Substitutions in a nanobody directed at a Rogerhendrixvirus nuclease

The binder covered a mostly helical surface of a Rogerhendrixvirus nuclease, where charged and polar side chains lay among hydrophobic ones. None of these binders was made or assayed, and all structures and binding effects are predictions.

The target, possibly a single domain of the nuclease: MAAPTNEAGLVKQIVVAVKKQYPDSWIMKVHGGPMQVAGIPDLLIVVHGLLIGAEVKHQKPRESEEHARGRATPIQRAQIEKLRKAGATADVVLSAQETLALIEQAIITNQEKRNG

The starting nanobody: QVQLVESGGGLVQAGGSLRLSCAASGSLSGLLEEGWYRQAPGKQRELVATITSDGRINYADSVKGRFTISRDNAKNTVYLQMNSLKPEDTAVYYCRHDIKRGSIKVKYWGQGTQVTVSS

Co-folded model of the target and the binder:
């Protein structure tokens, strides 16, 4: 499979990977509009009743991970923090691998809370 | 995904020994730290021993000199050798692996193995 050349291509790859691993997941691609809250993550994912917000950034071929993650705006970072305070899992992701790890983290954390 | 399976627990007399094993399946790429934790009835889960990916080891004060953590990289297995066991060591013992996937840190737990030390 060819590497994605832009963020939209990466988002498509992420959706495919998440549906493959979690076939019963619910996924919404968030598209900005004038009536929408600013900075909402690009993907909202529900797995096992848990909300995961993934702010997707495409790392360009000669770009560092740090620089790519740095393109998350202050408004986007603020929304991530609001989601976390509400009990959801959210972060900036650069790949399908990171997105799947974020989902795994949410599941494991929920299991710890139920057992703890 | 990583799955951890503990084994080696059981019933043992005070002063005895047990060796716990934690076999890991799945990719351990990005491993930061492996460890053993325990939880006695009515108590919070507590750290027993940890070993970082670069080999730094830490023990809880209550087990120093009696317990030894070690790793067999060829078998993807971490061990806890428990000597001079005391009734106070009675607990469910859990294996934990901290693994970094990109920037995301995931904490994997096993299901636990019971250790019971009788007097």
């Amino acid at each position: 499979m060819a590497a994605p050349t832009n963020e939209a291509g990466l988002v498509k790859q992420i959706v495919v990977a998440v549906k493959k691993q979690y076939p019963d997941s619910w996924i919404m691609k968030v598209h900005g509009g004038p009536m929408q809250v600013a900075g909402i993550p690009d993907l909202l994912i529900v797995v096992h009743g848990l909300l995961i917000g993934a702010e997707v950034k495409h790392q360009k071929p000669r770009e560092s991970e740090e620089h790519a993650r740095g393109r998350a705006t202050p408004i986007q970072r603020a929304q991530i923090e609001k989601l976390r305070k509400a009990g959801a899992t959210a972060d900036v992701v650069l790949s399908a691998q990171e997105t799947l790890a974020l989902i795994e983290q949410a599941i494991i954390t929920n299991q710890e809370k139920r057992n703890g | 995904q990583v799955q951890l399976v503990e084994s080696g627990g059981g019933l043992v007399q005070a002063g005895g020994s047990l060796r716990l094993s934690c076999a890991a399946s799945g990719s351990l790429s990005g491993l930061l730290e492996e460890g053993w934790y325990r939880q006695a009835p009515g108590k919070q889960r507590e750290l027993v021993a940890t070993i970082t990916s670069d080999g730094r080891i830490n023990y809880a004060d209550s087990v120093k000199g009696r317990f030894t953590i070690s790793r067999d990289n060829a078998k993807n297995t971490v061990y806890l050798q428990m000597n001079s066991l005391k009734p106070e060591d009675t607990a469910v013992y859990y294996c934990r692996h901290d693994i970094k996937r990109g920037s995301i840190k995931v904490k994997y737990w096993g299901q636990g193995t019971q250790v019971t030390v009788s007097s």

Residues are numbered sequentially along each chain, not by an antibody scheme. The nanobody made contact mainly through its CDR3 loop, which included positions 101 to 108, with additions from framework residues Q1 and W109. Each variant was built from and compared with the best design so far, called the template.

The first variant changed Y to R at position 108. The tyrosine lay against target E104 and I108 and hydrogen-bonded to the glutamate. With arginine in place, the binder was predicted to bind worse. It could not be placed reliably on the target, so the nearby opposite charge was apparently not enough in this setting.

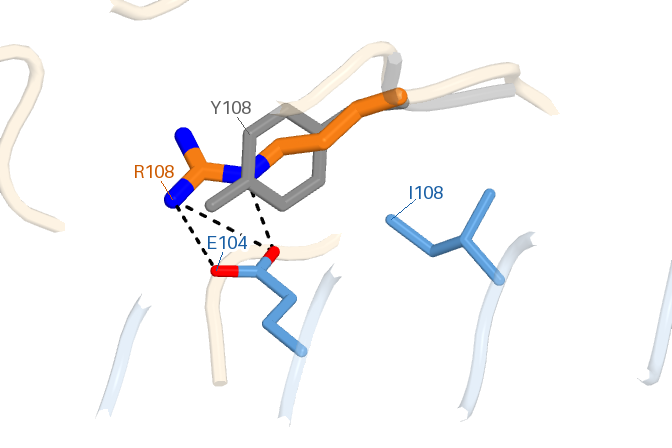
Y to R at position 108 beside target E104 and I108, with the old side chain gray, the new one orange and target residues blue. Each close-up shows one of several predicted models, with close polar atoms joined by dashes; only those that persist from model to model count as bonds in the text.

The same tyrosine was next replaced by changing Y to M at position 108. Computed against the template, this was negative for binding. Its position on the target was uncertain. Methionine is hydrophobic, but cannot reproduce the hydroxyl's bond to target E104.

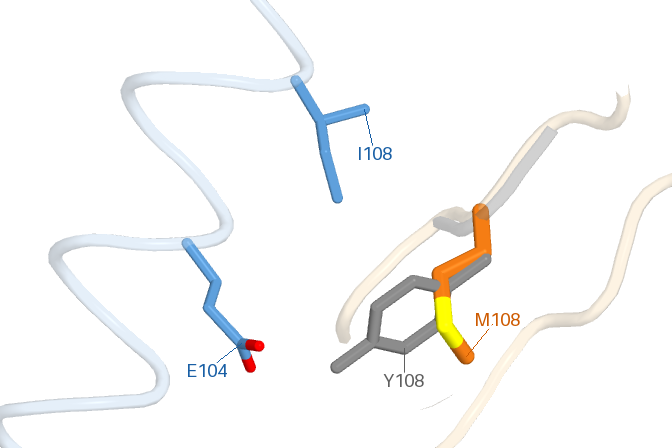
Y to M at position 108, laid onto the template's pose, with target E104 and I108.

Changing Y to H at position 108 put a smaller ring in the tyrosine's place. This was expected to make binding much weaker. No dependable complex emerged; histidine may have been too short to reach target E104 and I108 as tyrosine did.

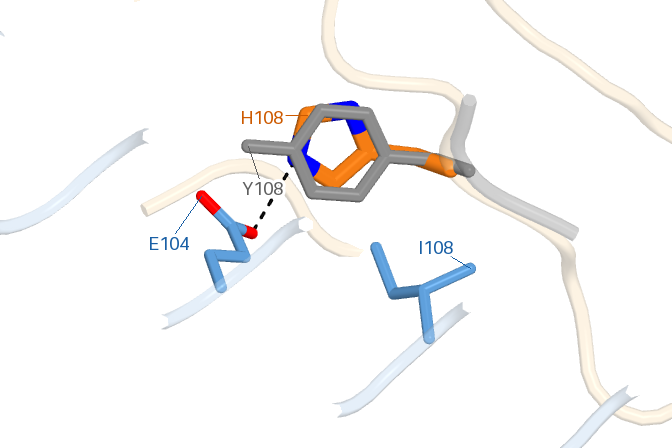
Y to H at position 108, with target E104 and I108.

One variant combined G to S at position 102, V to Y at position 106 and Y to N at position 108. The glycine had grazed target R69 and E98, the valine had rested on target A101, and the tyrosine had met target E104 and I108. With all three in place, predicted binding was far worse. The binder had no clear placement, and no single substitution could be blamed.

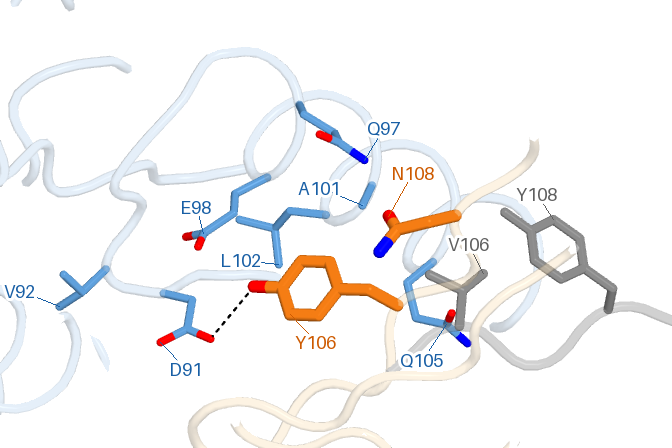
V to Y at position 106 and Y to N at position 108, with target residues including E98, A101, L102 and Q105.

Changing V to A at position 106 trimmed the side chain that rested on target A101. The computed effect was strongly negative. The docking became uncertain, plausibly because a lone methyl group covered too little of the helix.

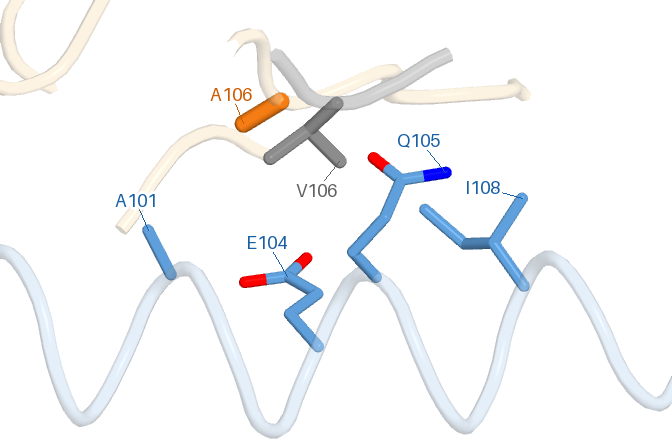
V to A at position 106, with target A101, E104, Q105 and I108.

Next came S to V at position 103. The serine hydrogen-bonded to target R69 and, through its backbone, to target E98. Valine was expected to weaken binding greatly. No trustworthy arrangement was found; a branched, nonpolar side chain may have fitted poorly between these charged residues.

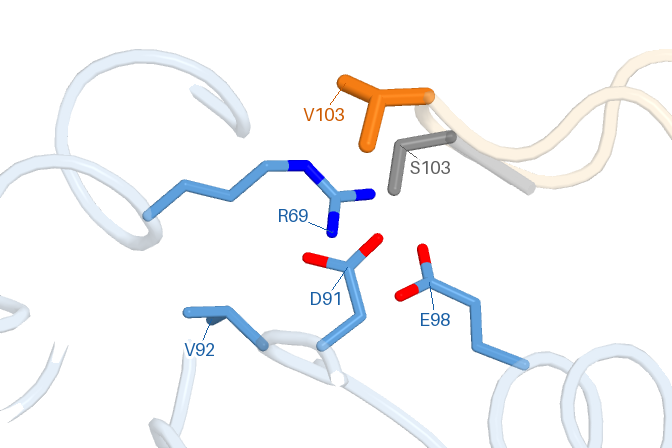
S to V at position 103, with target R69, D91, V92 and E98.

Changing S to N at position 103 replaced the same hydrogen-bonding serine with an amide. With asparagine, the binder was predicted to bind better, and this became the template. The asparagine lay against target R69 without either of the serine's bonds. Elsewhere, binder Q1 and K105 gained backbone hydrogen bonds to target E104 and Q105, respectively, and binder V106 reached target E104. The benefit may therefore have come from a resettling of the loop.

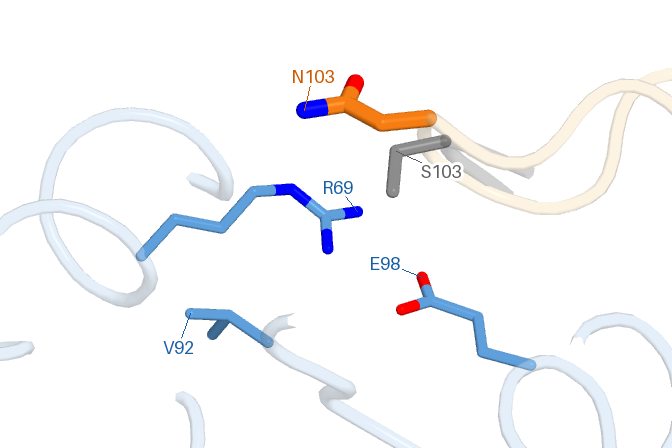
S to N at position 103, with target R69, V92 and E98.

The substitution R to V at position 101 shortened a side chain that touched target Q97 and A101. The computed outcome was positive for binding, and the valine was carried forward. It kept those contacts and added target E98. Binder W109 gained contact with target E112, while binder Q1 lost its backbone bond and binder I104 lost touch with target E98. A compact side chain probably sat against the helix more easily than a long, flexible one.

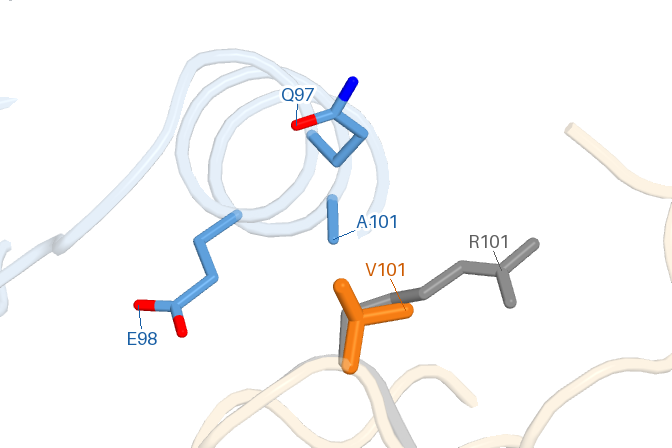
R to V at position 101, with target Q97, E98 and A101.

Changing I to G at position 104 removed a side chain nestled among target D91, A101, L102 and Q105. This was expected to make binding much weaker. The binder no longer settled convincingly, consistent with the loss of a hydrophobic anchor and with glycine's greater flexibility.

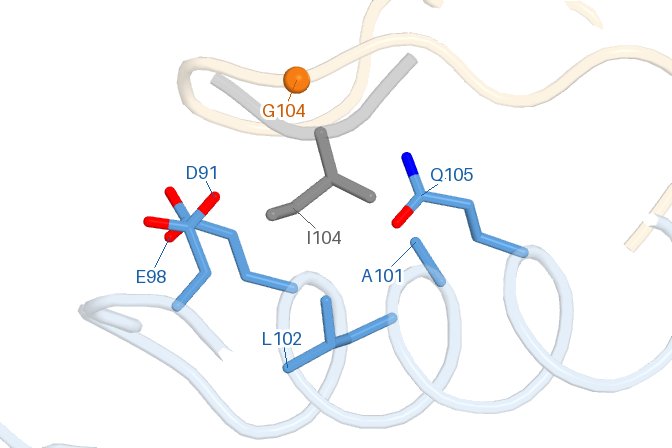
I to G at position 104, laid onto the template's pose, with target D91, E98, A101, L102 and Q105.

Another variant combined L to V at position 32, V to L at position 106 and Y to R at position 108. The CDR1 leucine had no lasting target contact, the valine touched target A101, E104 and Q105, and the tyrosine still met target E104 and I108. Together the substitutions were predicted to improve binding, and all three entered the template.

Binder V32 remained without steady contact, L106 extended its reach to target I108, and R108 formed a salt bridge with target E104. Binder Q1 lost contact with target E104, and binder W109 with target E112. Arginine at 108 had been unfavorable in the starting design, so its effect seemed to depend on context. Perhaps leucine took over the tyrosine's contact with target I108, but no substitution was isolated, and positions 101 and 103 had also changed.

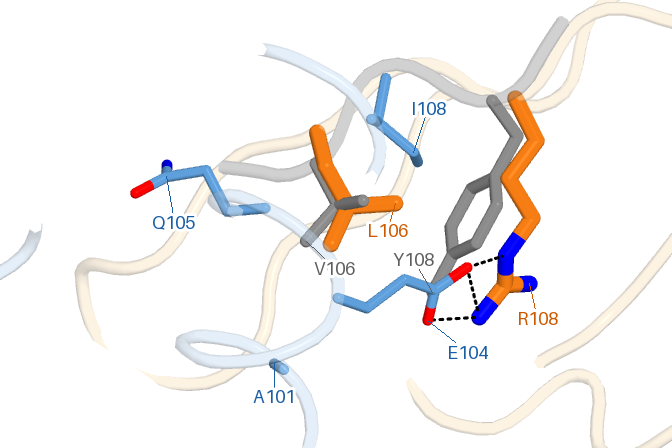
V to L at position 106 and Y to R at position 108, with target A101, E104, Q105 and I108.

The next variant carried S to I at position 29, V to S at position 101 and G to E at position 102. The CDR1 serine had brushed target Q97, the valine had covered target Q97, E98 and A101, and the glycine had skimmed target E65, R69 and E98. The computed outcome was strongly negative, and the complex was poorly defined. Lost hydrophobic contact or repulsion between glutamates could have contributed, though the effects were not separable.

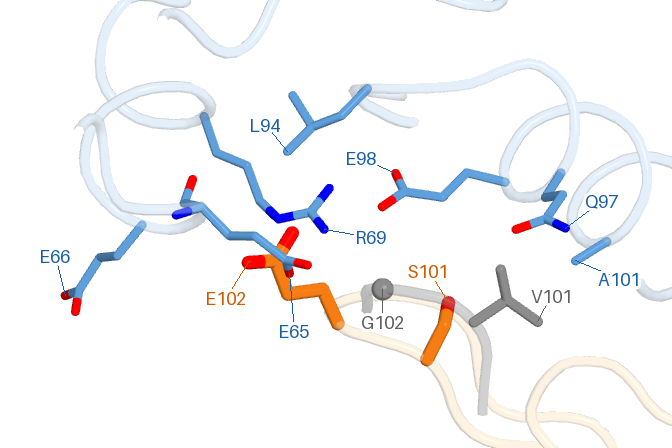
G to E at position 102 and V to S at position 101, laid onto the template's pose, with target residues including E65, R69, E98 and A101.

A further variant combined V to Y at position 101, L to G at position 106 and R to D at position 108. The valine and leucine had lined the target helix from Q97 to I108, and the arginine had paired with target E104. Binding was expected to be much weaker. No reliable placement remained. Added bulk, a missing leucine and like charges facing each other were all possible causes.

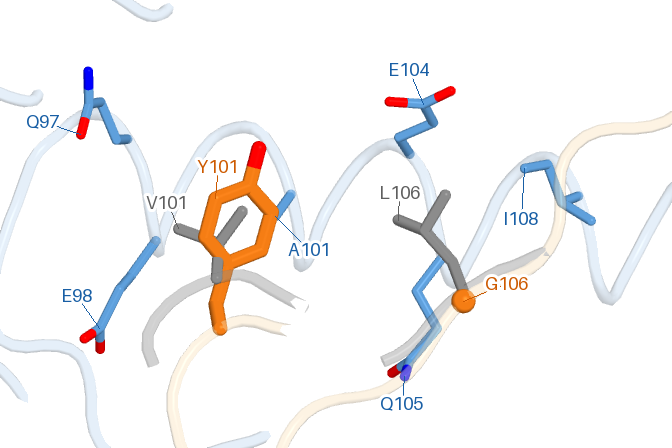
V to Y at position 101 and L to G at position 106, laid onto the template's pose, with target residues including Q97, A101, Q105 and I108.

Changing R to K at position 108 altered the partner in the salt bridge to target E104. With lysine, predicted binding was worse. It kept the bridge and also touched target I108, so the contacts did not explain the decline. Arginine's broader charged group may pair better with the glutamate.

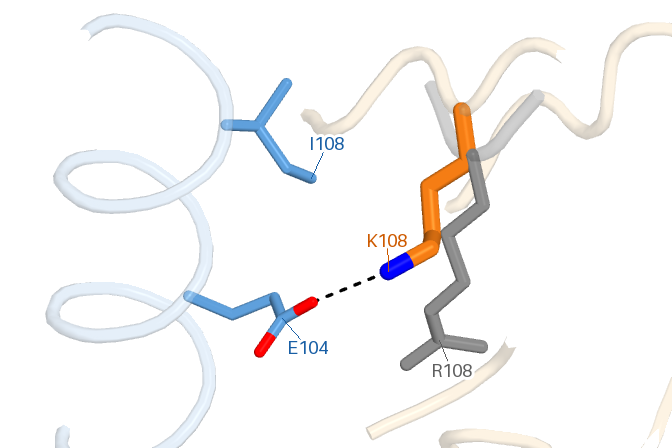
R to K at position 108, with target E104 and I108.

Changing R to N at position 108 put a short, neutral residue in place of that same bridging arginine. The computed effect was strongly negative. Asparagine only grazed target I108, and the missing salt bridge was the likely cost.

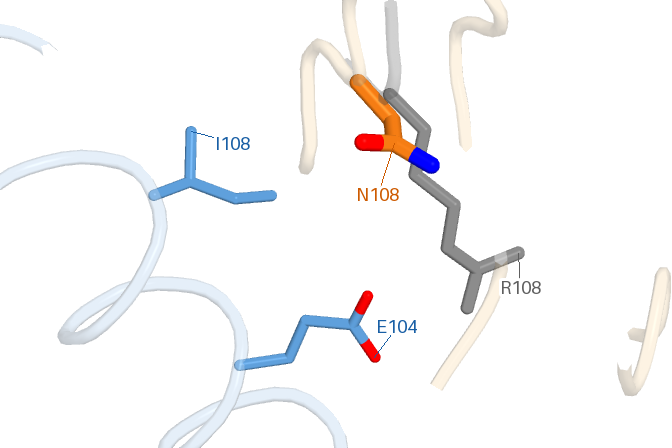
R to N at position 108, with target E104 and I108.

The substitution G to K at position 102 added a side chain where glycine had lightly touched target E65, R69 and E98. It was expected to weaken binding greatly. The lysine lay against target E65 and E98, forming a salt bridge with E65, and binder S29 gained a hydrogen bond to target Q97. However, binder N103, K105 and L106 lost their links to target R69, Q105 and A101, respectively. The new side chain apparently displaced the rest of the loop.

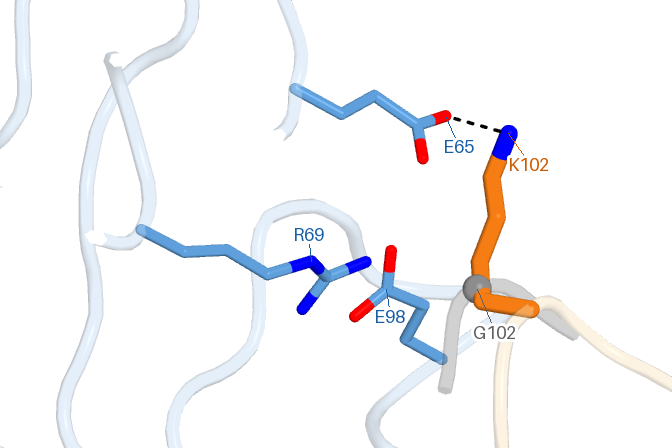
G to K at position 102, with target E65, R69 and E98.

Changing N to F at position 103 replaced the amide resting on target R69 with a ring. With phenylalanine, the binder was predicted to bind worse. The ring still met target R69, and binder S29 gained a hydrogen bond to target Q97, so the contacts gave no clear cause. As with valine, a nonpolar group may have suited these charged surroundings poorly.

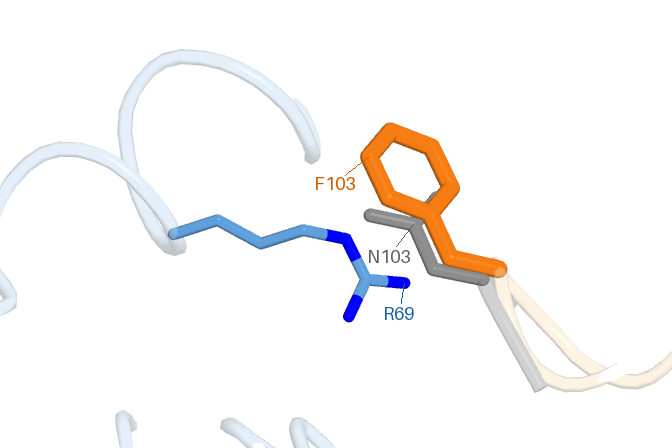
N to F at position 103, with target R69.

The best design overall thus carried V32, V101, N103, L106 and R108. It was predicted to bind far better than the starting nanobody, with moderate confidence in the modelled interface.

Its sequence: QVQLVESGGGLVQAGGSLRLSCAASGSLSGLVEEGWYRQAPGKQRELVATITSDGRINYADSVKGRFTISRDNAKNTVYLQMNSLKPEDTAVYYCRHDIKVGNIKLKRWGQGTQVTVSS

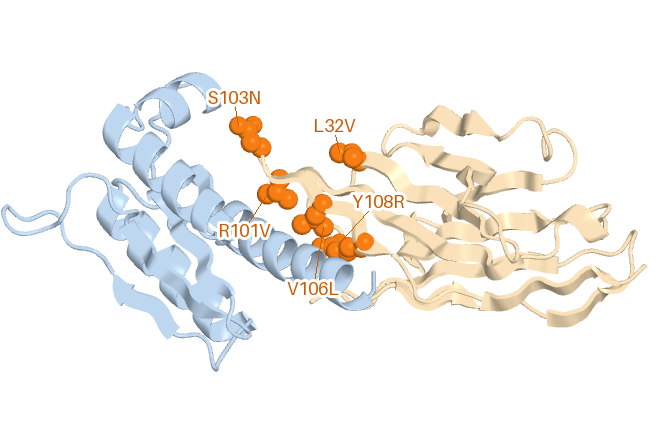
The final complex, with the target pale blue, the binder pale orange and side chains that differ from the start as orange spheres.

For this target, the predictions favored aliphatic side chains along the helix around target A101: a compact valine at binder position 101, isoleucine at 104 against target A101, L102 and Q105, and leucine at 106 reaching target I108, although that leucine was only tried in combination. Polar contacts completed the interface, with asparagine at binder position 103 beside target R69, the backbone of binder K105 bonded to target Q105, and arginine at binder position 108 paired with target E104 once the other substitutions were present. The predictions argued against shrinking binder positions 104 or 106, placing nonpolar residues at 103, or exchanging the arginine at 108 for lysine or asparagine. They also favored keeping glycine at binder position 102, where even a new salt bridge did not make up for contacts lost along the loop.